# Reshaping an antibody against a PepSY domain-containing protein

The starting design was an antibody Fv modelled against a PepSY domain-containing protein from Hyphomicrobium sp. All structures and binding outcomes here were computed, and none was measured.

Target sequence: MPIHVSEAQAAEEAAVIAAQIRKQGFVCDRPLRAEAERERSKPNEAVWVLKCQNATYRVRLIPKRAADVERID

Starting design: VH: QVQLQQSGAELMNPGASVKISCKSTGYNFNIYSIEWVKQRPGHGLEWMGEILPGLNHVNHNEKFKGKAIFTADASSNTAYMELSSLTSEDSAVYYCARASDEPYFGSEYWGQGTLVTVSA VL: DVLMTQTPLSLPVSLGDQASISCRSSQTLLYKDGKTNLEWYLQKPGQSPKLLIYKISNRASGVPDRVSGSGSGTDFTLKISRVEAEDLGVYYCFQGSGNSLTFGGGTKLEIK

Here is the predicted structure of the unmutated complex.
């Protein structure tokens, strides 16, 4: 992951993760930014922090399973 | 209508590399994972890995790290798998499939398969 | 890795018979949310695999009621109550637990 992520790239990543959690019933009014949390990630289980206008979520992406979603704000 | 269309059969020399494609239509390419599955005659199905195009997020079956590289091009809604250092063990039909992000939903959509034959 | 063992390897039947296919995992597939990502696929000759069952017992769209899945823990079963010609082919179970995603070795359902 580059140390600096463009604003457009960060917004795109946030939109993708928001689409996932919205399918699972979580509210994300407007996805603003997503950051990878490498220290919490495992092989094949990437962890992201998604900032929405209404909330901040920690999202663990798991192959072929629902993401683990936790509101952290 | 979700469709996955794969590139045509490949006849390859040992040691070469091949890149096969999986073009998606009918859904938002960036938010669903594309999986790759290998089928050798007599060996059944093996899950190779997946890519989530909007995050460029790749998961591998450890067996295929170093053999297969997964990429995606959002502008053409196409996922790719590149196989390197080909041997006869790589002769197989390779499928792409769309993984669902819904909880516990299986792989509902499959490409038609791409036969790769590596000459002896 | 989680090993998935299917039995039998070949299952000869007459049309109209009941068929039962076993899939056993080397470890429990129960995730912390109480769900199990266990799927069944059918591959007919010359075709791509087709999803039949997800989450142990849920039928995919277009799969007839005569096809059912069951099981828990390490033991899972696919049953076909009245085999028809459309059911012939190779059946694969599949599991996706965390960082291990594996197919069973396959069971060929064929005419006696």
């Amino acid at each position: 992951m580059p140390i600096h992520v463009s604003e457009a790239q960060a917004a795109e990543e946030a939109a993708v993760i928001a689409a996932q959690i919205r399918k699972q019933g979580f509210v994300c009014d407007r996805p603003l930014r997503a950051e990878a949390e490498r220290e919490r990630s495992k092989p094949n289980e990437a962890v992201w922090v998604l900032k929405c206008q209404n909330a901040t979520y920690r999202v663990r992406l798991i192959p072929k399973r629902a993401a683990d979603v936790e509101r952290i704000d | 209508q979700v469709q996955l269309q794969q590139s045509g059969a490949e006849l390859m020399n040992p040691g070469a590399s091949v890149k096969i494609s999986c073009k998606s239509t009918g859904y938002n390419f960036n938010i669903y994972s594309i999986e790759w599955v290998k089928q050798r005659p007599g060996h059944g199905l093996e899950w190779m890995g997946e890519i989530l195009p909007g995050l460029n997020h790749v998961n591998h079956n450890e067996k295929f790290k170093g053999k297969a590289i997964f990429t995606a091009d959002a502008s053409s809604n196409t996922a790719y798998m590149e196989l390197s250092s080909l041997t006869s063990e790589d002769s197989a039909v390779y499928y792409c499939a769309r993984a669902s992000d819904e909880p516990y939903f299986g792989s509902e959509y499959w490409g038609q398969g791409t036969l790769v034959t590596v000459s002896a | 890795d989680v090993l998935m063992t299917q039995t039998p390897l070949s299952l000869p039947v007459s049309l109209g018979d009941q068929a039962s296919i076993s899939c056993r995992s080397s470890q429990t597939l129960l995730y912390k949310d109480g769900k199990t990502n266990l799927e069944w696929y059918l591959q007919k000759p010359g075709q791509s695999p087709k999803l039949l069952i997800y989450k142990i017992s849920n039928r995919a769209s277009g799969v007839p009621d005569r096809v059912s899945g069951s099981g828990s823990g390490t033991d899972f079963t696919l049953k076909i109550s009245r085999v028809e010609a459309e059911d012939l082919g190779v059946y694969y179970c599949f599991q996706g637990s965390g960082n291990s995603l594996t197919f069973g070795g396959g069971t060929k359902l064929e005419i006696k």

Residues were numbered sequentially along each chain. Heavy-chain I31, Y32, L52 and L55 lay along a target helix, with L55 also reaching target W48. Both chains surrounded the target loop carrying P63, K64 and R65. Heavy-chain E35 and light-chain E39 formed salt bridges with target K64, as light-chain D33 did with target R65. Each step modified the template, meaning the best design so far.

## Step 1: Heavy-chain L55I

L55, in CDR-H2, rested against target E13, V16, I17 and W48. Substituting isoleucine left the score about level, and the template stayed. Isoleucine touched the same residues, suggesting that either aliphatic shape suited this largely hydrophobic patch.

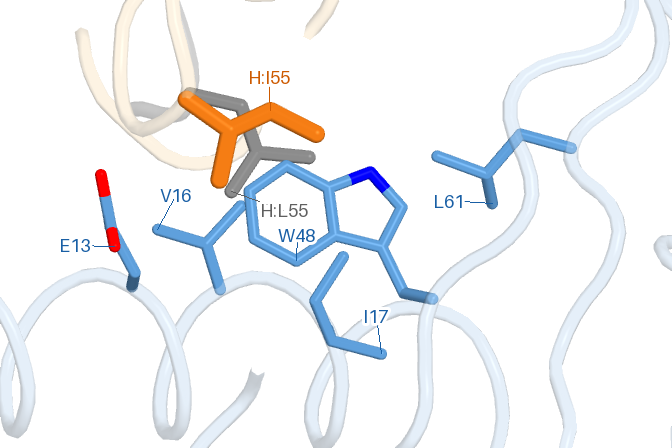
Heavy-chain L55I, with the old side chain gray, the new one orange, and target E13, V16, I17, W48 and L61 blue. Here and below, any dashes link polar atoms that lie close in one sampled model; only those that persist from model to model count as bonds in the text.

## Step 2: Heavy-chain N59L

N59, also in CDR-H2, touched target N44 and P63. Leucine was inferior by the score and was dropped. It kept those contacts, but elsewhere the bridge from light-chain D33 to target R65 disappeared. A polar amide may have been the better neighbour for target N44.

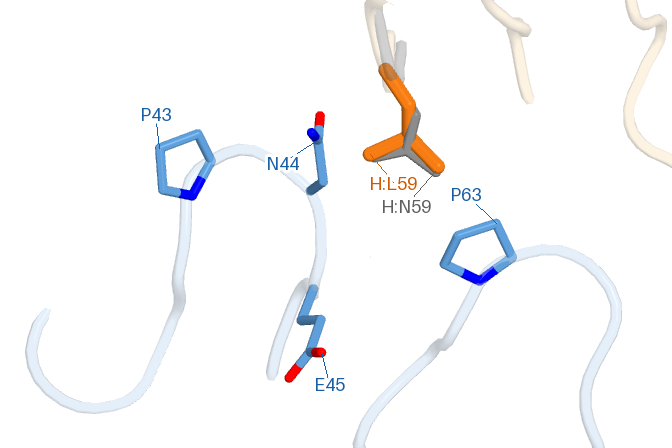
Heavy-chain N59L beside target P43, N44, E45 and P63.

## Step 3: Light-chain L101F

L101, in CDR-L3, sat against target P63 and K64. By the score, phenylalanine was inferior, so leucine remained. The ring met the same residues, and its extra bulk perhaps fitted less comfortably against the loop.

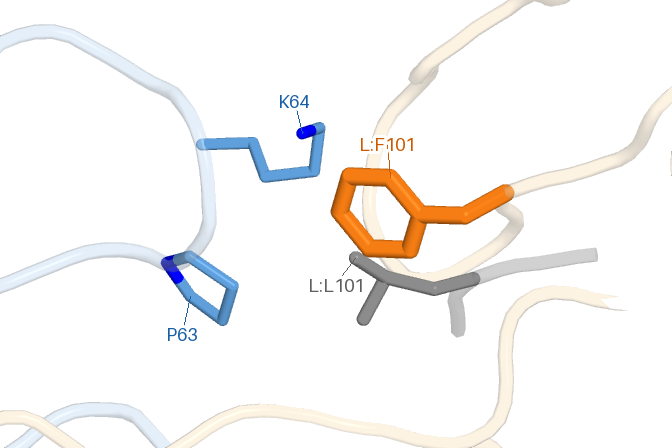
Light-chain L101F with target P63 and K64.

## Step 4: Heavy-chain E102S

E102, in CDR-H3, had no consistent contact with the target. The serine variant proved superior by the score and became the template. Serine made no lasting contact either, so the contacts did not explain the gain. Removing a negative charge may have helped indirectly.

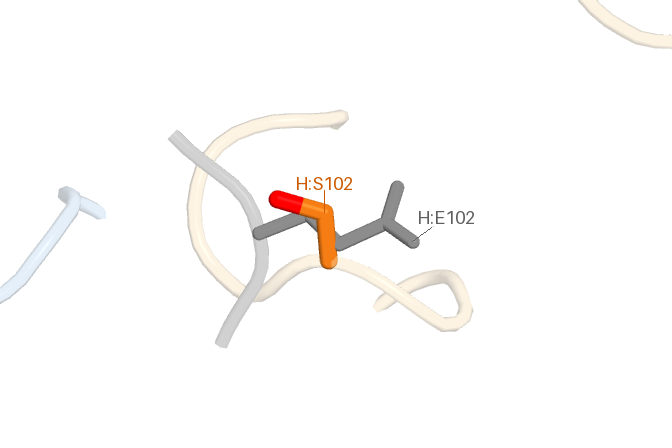
Heavy-chain E102S, with no target residue near enough to draw.

## Step 5: Heavy-chain L55F

Phenylalanine replaced the leucine lying against target E13, V16, I17 and W48. The result was far inferior by the score and was discarded. The ring kept those neighbours and added target L61. Meanwhile, target K64 gained bonds to light-chain E39 and Y41 but lost contact with heavy-chain W47. The larger side chain may have shifted how the antibody sat.

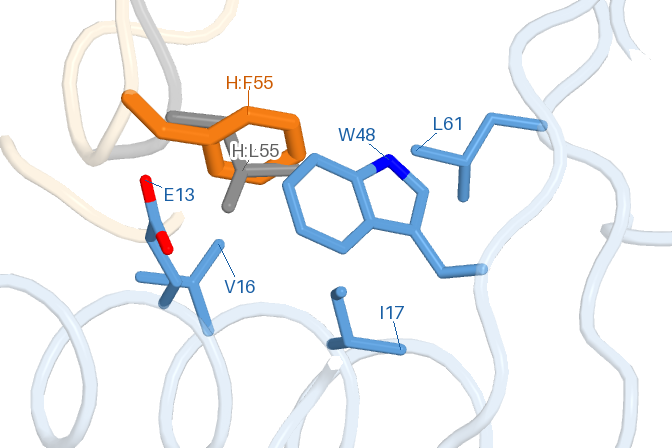
Heavy-chain L55F among target E13, V16, I17, W48 and L61.

## Step 6: Light-chain G96S

G96, in CDR-L3, hydrogen-bonded through its backbone to target R65. Serine was superior by the score and was carried forward. It preserved that bond and added one to the backbone of target K64, plausibly securing the loop with little extra bulk.

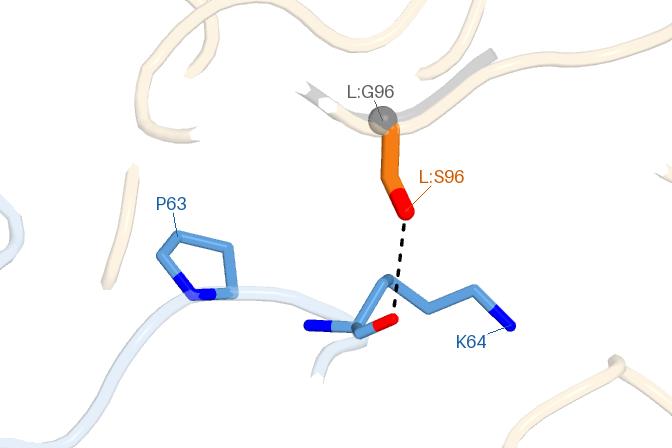
Light-chain G96S next to target P63 and K64.

## Step 7: Light-chain N37Y

N37, in CDR-L1, hydrogen-bonded to the backbone of target K64 and leaned on R65. Tyrosine scored about the same and was not adopted. It still touched target R65 but bonded to the backbone of A66 instead. Hydrogen bonds appeared elsewhere while the light-chain D33 salt bridge vanished, so gains and losses may have cancelled.

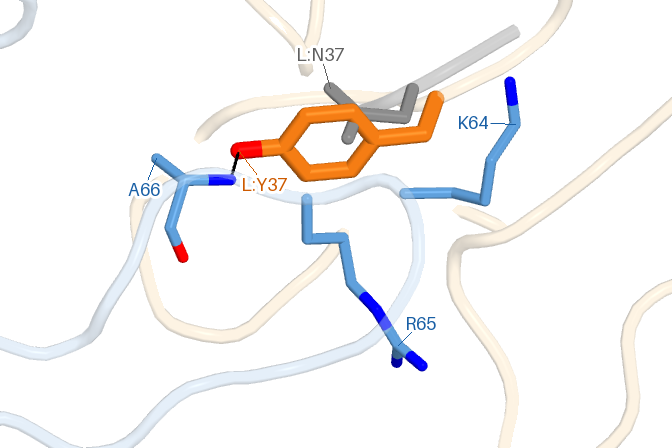
Light-chain N37Y with target K64, R65 and A66.

## Step 8: Light-chain S97T

S97, in CDR-L3, only grazed target R65. With threonine the score was essentially unchanged, and serine stayed. The contact remained marginal, apparently leaving the added methyl group little to do.

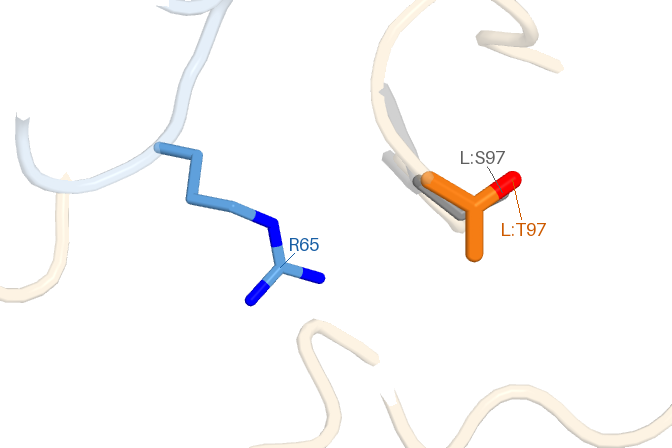
Light-chain S97T near target R65.

## Step 9: Heavy-chain I31W

I31, in CDR-H1, touched target V16 and A19, and its backbone hydrogen-bonded to target K23. The tryptophan variant roughly tied with the template, which was retained. Tryptophan kept the packing but lost the bond, suggesting room for bulk without any reward for it.

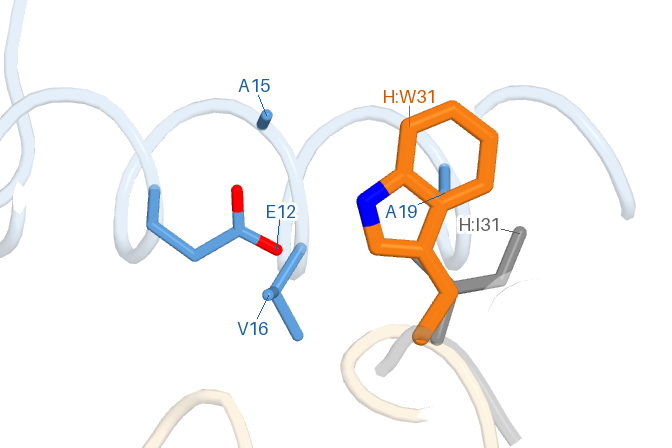
Heavy-chain I31W beside target E12, A15, V16 and A19.

## Step 10: Heavy-chain V58I + heavy-chain N59E + light-chain G98F

Heavy-chain V58 brushed target N44, and heavy-chain N59 lay against target N44 and P63. Light-chain G98 skimmed target E45, I62, P63 and R65. Together, the substitutions were far inferior by the score, and none was kept.

Heavy-chain I58 had no stable contact, heavy-chain E59 added a hydrogen bond to the backbone of target N44, and light-chain F98 met target E45. Despite gains elsewhere, heavy-chain H60 lost its backbone bond to target N44. Added charge or bulk near target E45 might have hurt, but no single substitution could be blamed.

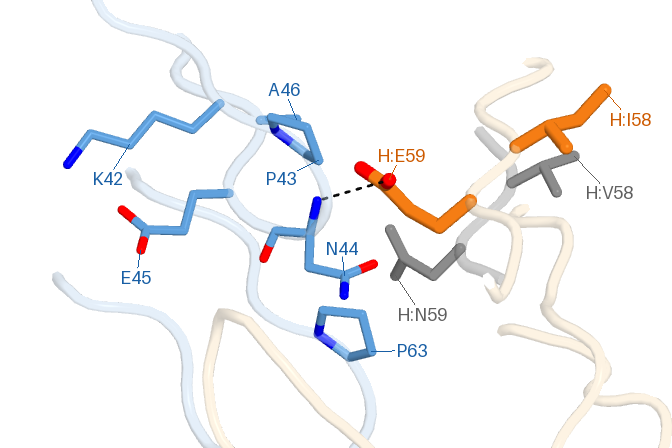
Heavy-chain V58I + N59E with target P43, N44, E45, A46 and P63.

## Step 11: Light-chain Y31F

Y31, in CDR-L1, rested on target R65. Phenylalanine was comparable by the score, so the template stood. The ring held the same contact, implying that the hydroxyl contributed little.

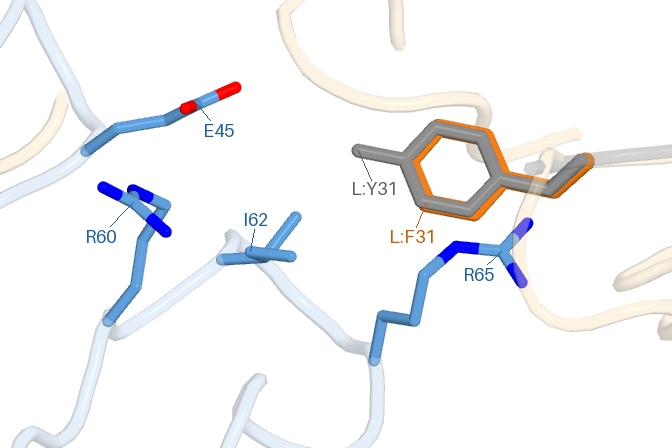
Light-chain Y31F near target E45, R60, I62 and R65.

## Step 12: Heavy-chain E35A

E35, in CDR-H1, lay against target K64 and formed a salt bridge with it. Alanine came out inferior by the score and was set aside. It no longer held the target, and new light-chain contacts with target I62 and D68 apparently could not replace the lost charge pair.

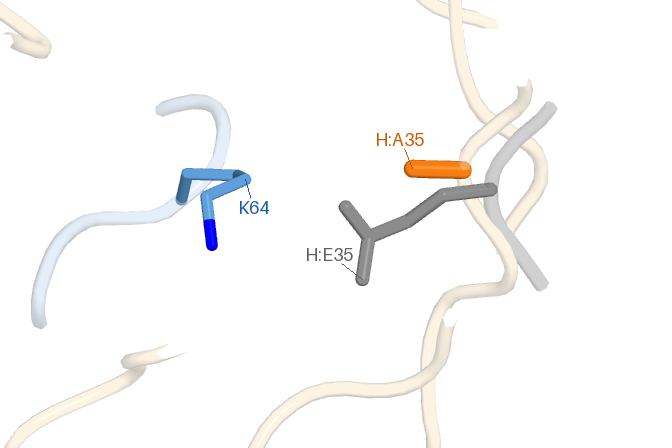
Heavy-chain E35A with target K64.

## Step 13: Light-chain D33N

D33, in CDR-L1, formed a salt bridge with target R65. Its neutral counterpart, asparagine, was far inferior by the score and was rejected. It made no persistent contact, although light-chain E39 gained a bridge to target K64. Since the size hardly changed, the missing charge was the likely cause.

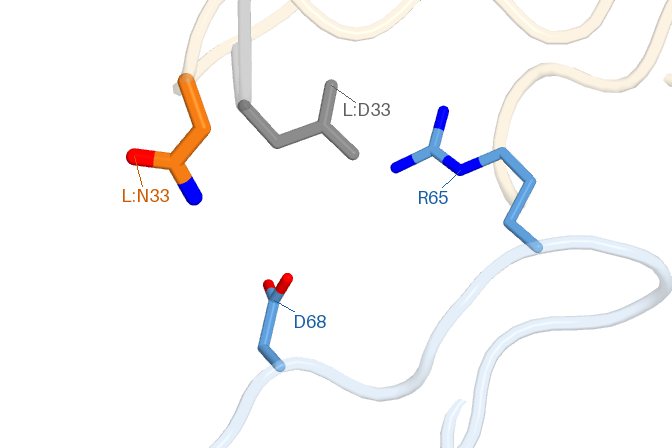
Light-chain D33N beside target R65 and D68.

## Step 14: Light-chain Y31F + E39V + L101Y

In the template's light chain, Y31 touched target R65, E39 only just reached target K64, and L101 met target P63 and K64. The combination was far inferior by the score and went no further. No reliable pose emerged, so its contacts were unknown. Y31F alone had been neutral, which cast suspicion on the lost acid or the ring at position 101, without separating them.

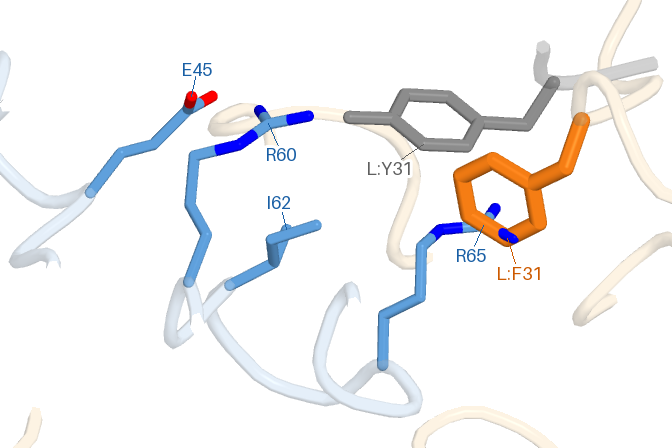
Light-chain Y31F, with the variant laid onto the template's pose, near target E45, R60, I62 and R65.

## Step 15: Heavy-chain I31K + H57N + F105Y

I31 contacted target V16, A19 and K23, while H57, in CDR-H2, lightly touched target A46 and L61. F105, in CDR-H3, lay against target R65 and A66 and bonded through its backbone to target K64. By the score this variant was superior, and all its substitutions entered the template.

In the heavy chain, K31 retained only target A19, N57 remained peripheral, and N30 gained a hydrogen bond to target E12. Heavy-chain Y105 kept the old contacts, packed against target K64 and hydrogen-bonded to target Q20. Linking the target's loop and helix was a plausible benefit, though no variant isolated it.

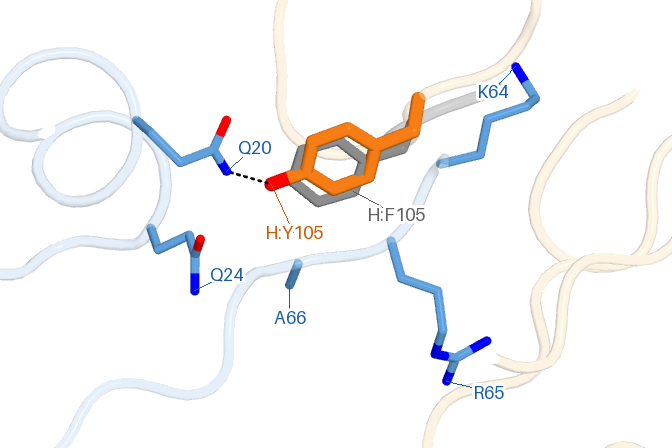
Heavy-chain F105Y among target Q20, Q24, K64, R65 and A66.

## Step 16: Heavy-chain L55R

L55 still nestled against target E13, V16, I17 and W48. Arginine was far inferior by the score, leaving the template as it was. The complex could not be modelled with confidence. A long, charged side chain probably suited this mostly nonpolar patch poorly, even with target E13 nearby.

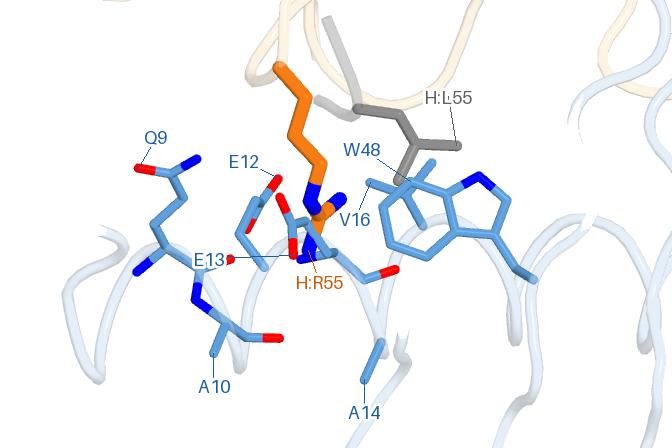
Heavy-chain L55R, laid onto the template's pose, near target E12, E13, V16 and W48.

## The resulting design

The best design came from step 15 and carried heavy-chain I31K + H57N + E102S + F105Y with light-chain G96S. It was far superior to the start by the score, and its interface was predicted with confidence.

Final design: VH: QVQLQQSGAELMNPGASVKISCKSTGYNFNKYSIEWVKQRPGHGLEWMGEILPGLNNVNHNEKFKGKAIFTADASSNTAYMELSSLTSEDSAVYYCARASDSPYYGSEYWGQGTLVTVSA VL: DVLMTQTPLSLPVSLGDQASISCRSSQTLLYKDGKTNLEWYLQKPGQSPKLLIYKISNRASGVPDRVSGSGSGTDFTLKISRVEAEDLGVYYCFQSSGNSLTFGGGTKLEIK

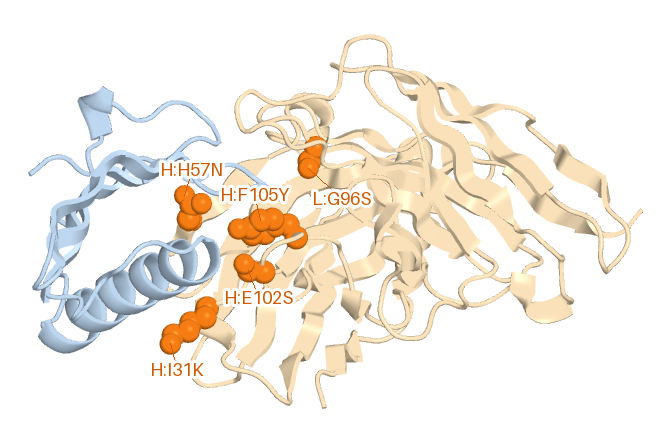
The final complex, with the target pale blue, the binder pale orange, and side chains that differ from the start as orange spheres.

## What this target wants from a binder

The predictions favored acidic partners for the target's basic loop: heavy-chain E35 for K64 and especially light-chain D33 for R65. Around that loop, they favored a small hydrogen-bonding serine at light-chain 96, leucine over an aromatic ring at light-chain 101, and asparagine over leucine at heavy-chain 59. Against the helix, they preferred a medium aliphatic side chain at heavy-chain 55.

Serine was preferred to glutamate at heavy-chain 102, while tyrosine at heavy-chain 105 was supported only as part of a combination. Heavy-chain 31 and light-chain 31, 37 and 97 tolerated the single substitutions tried. For predicted binding, the main things to avoid were neutralizing the acidic partners, placing a ring or positive charge at heavy-chain 55, and assuming that extra contacts meant a better fit.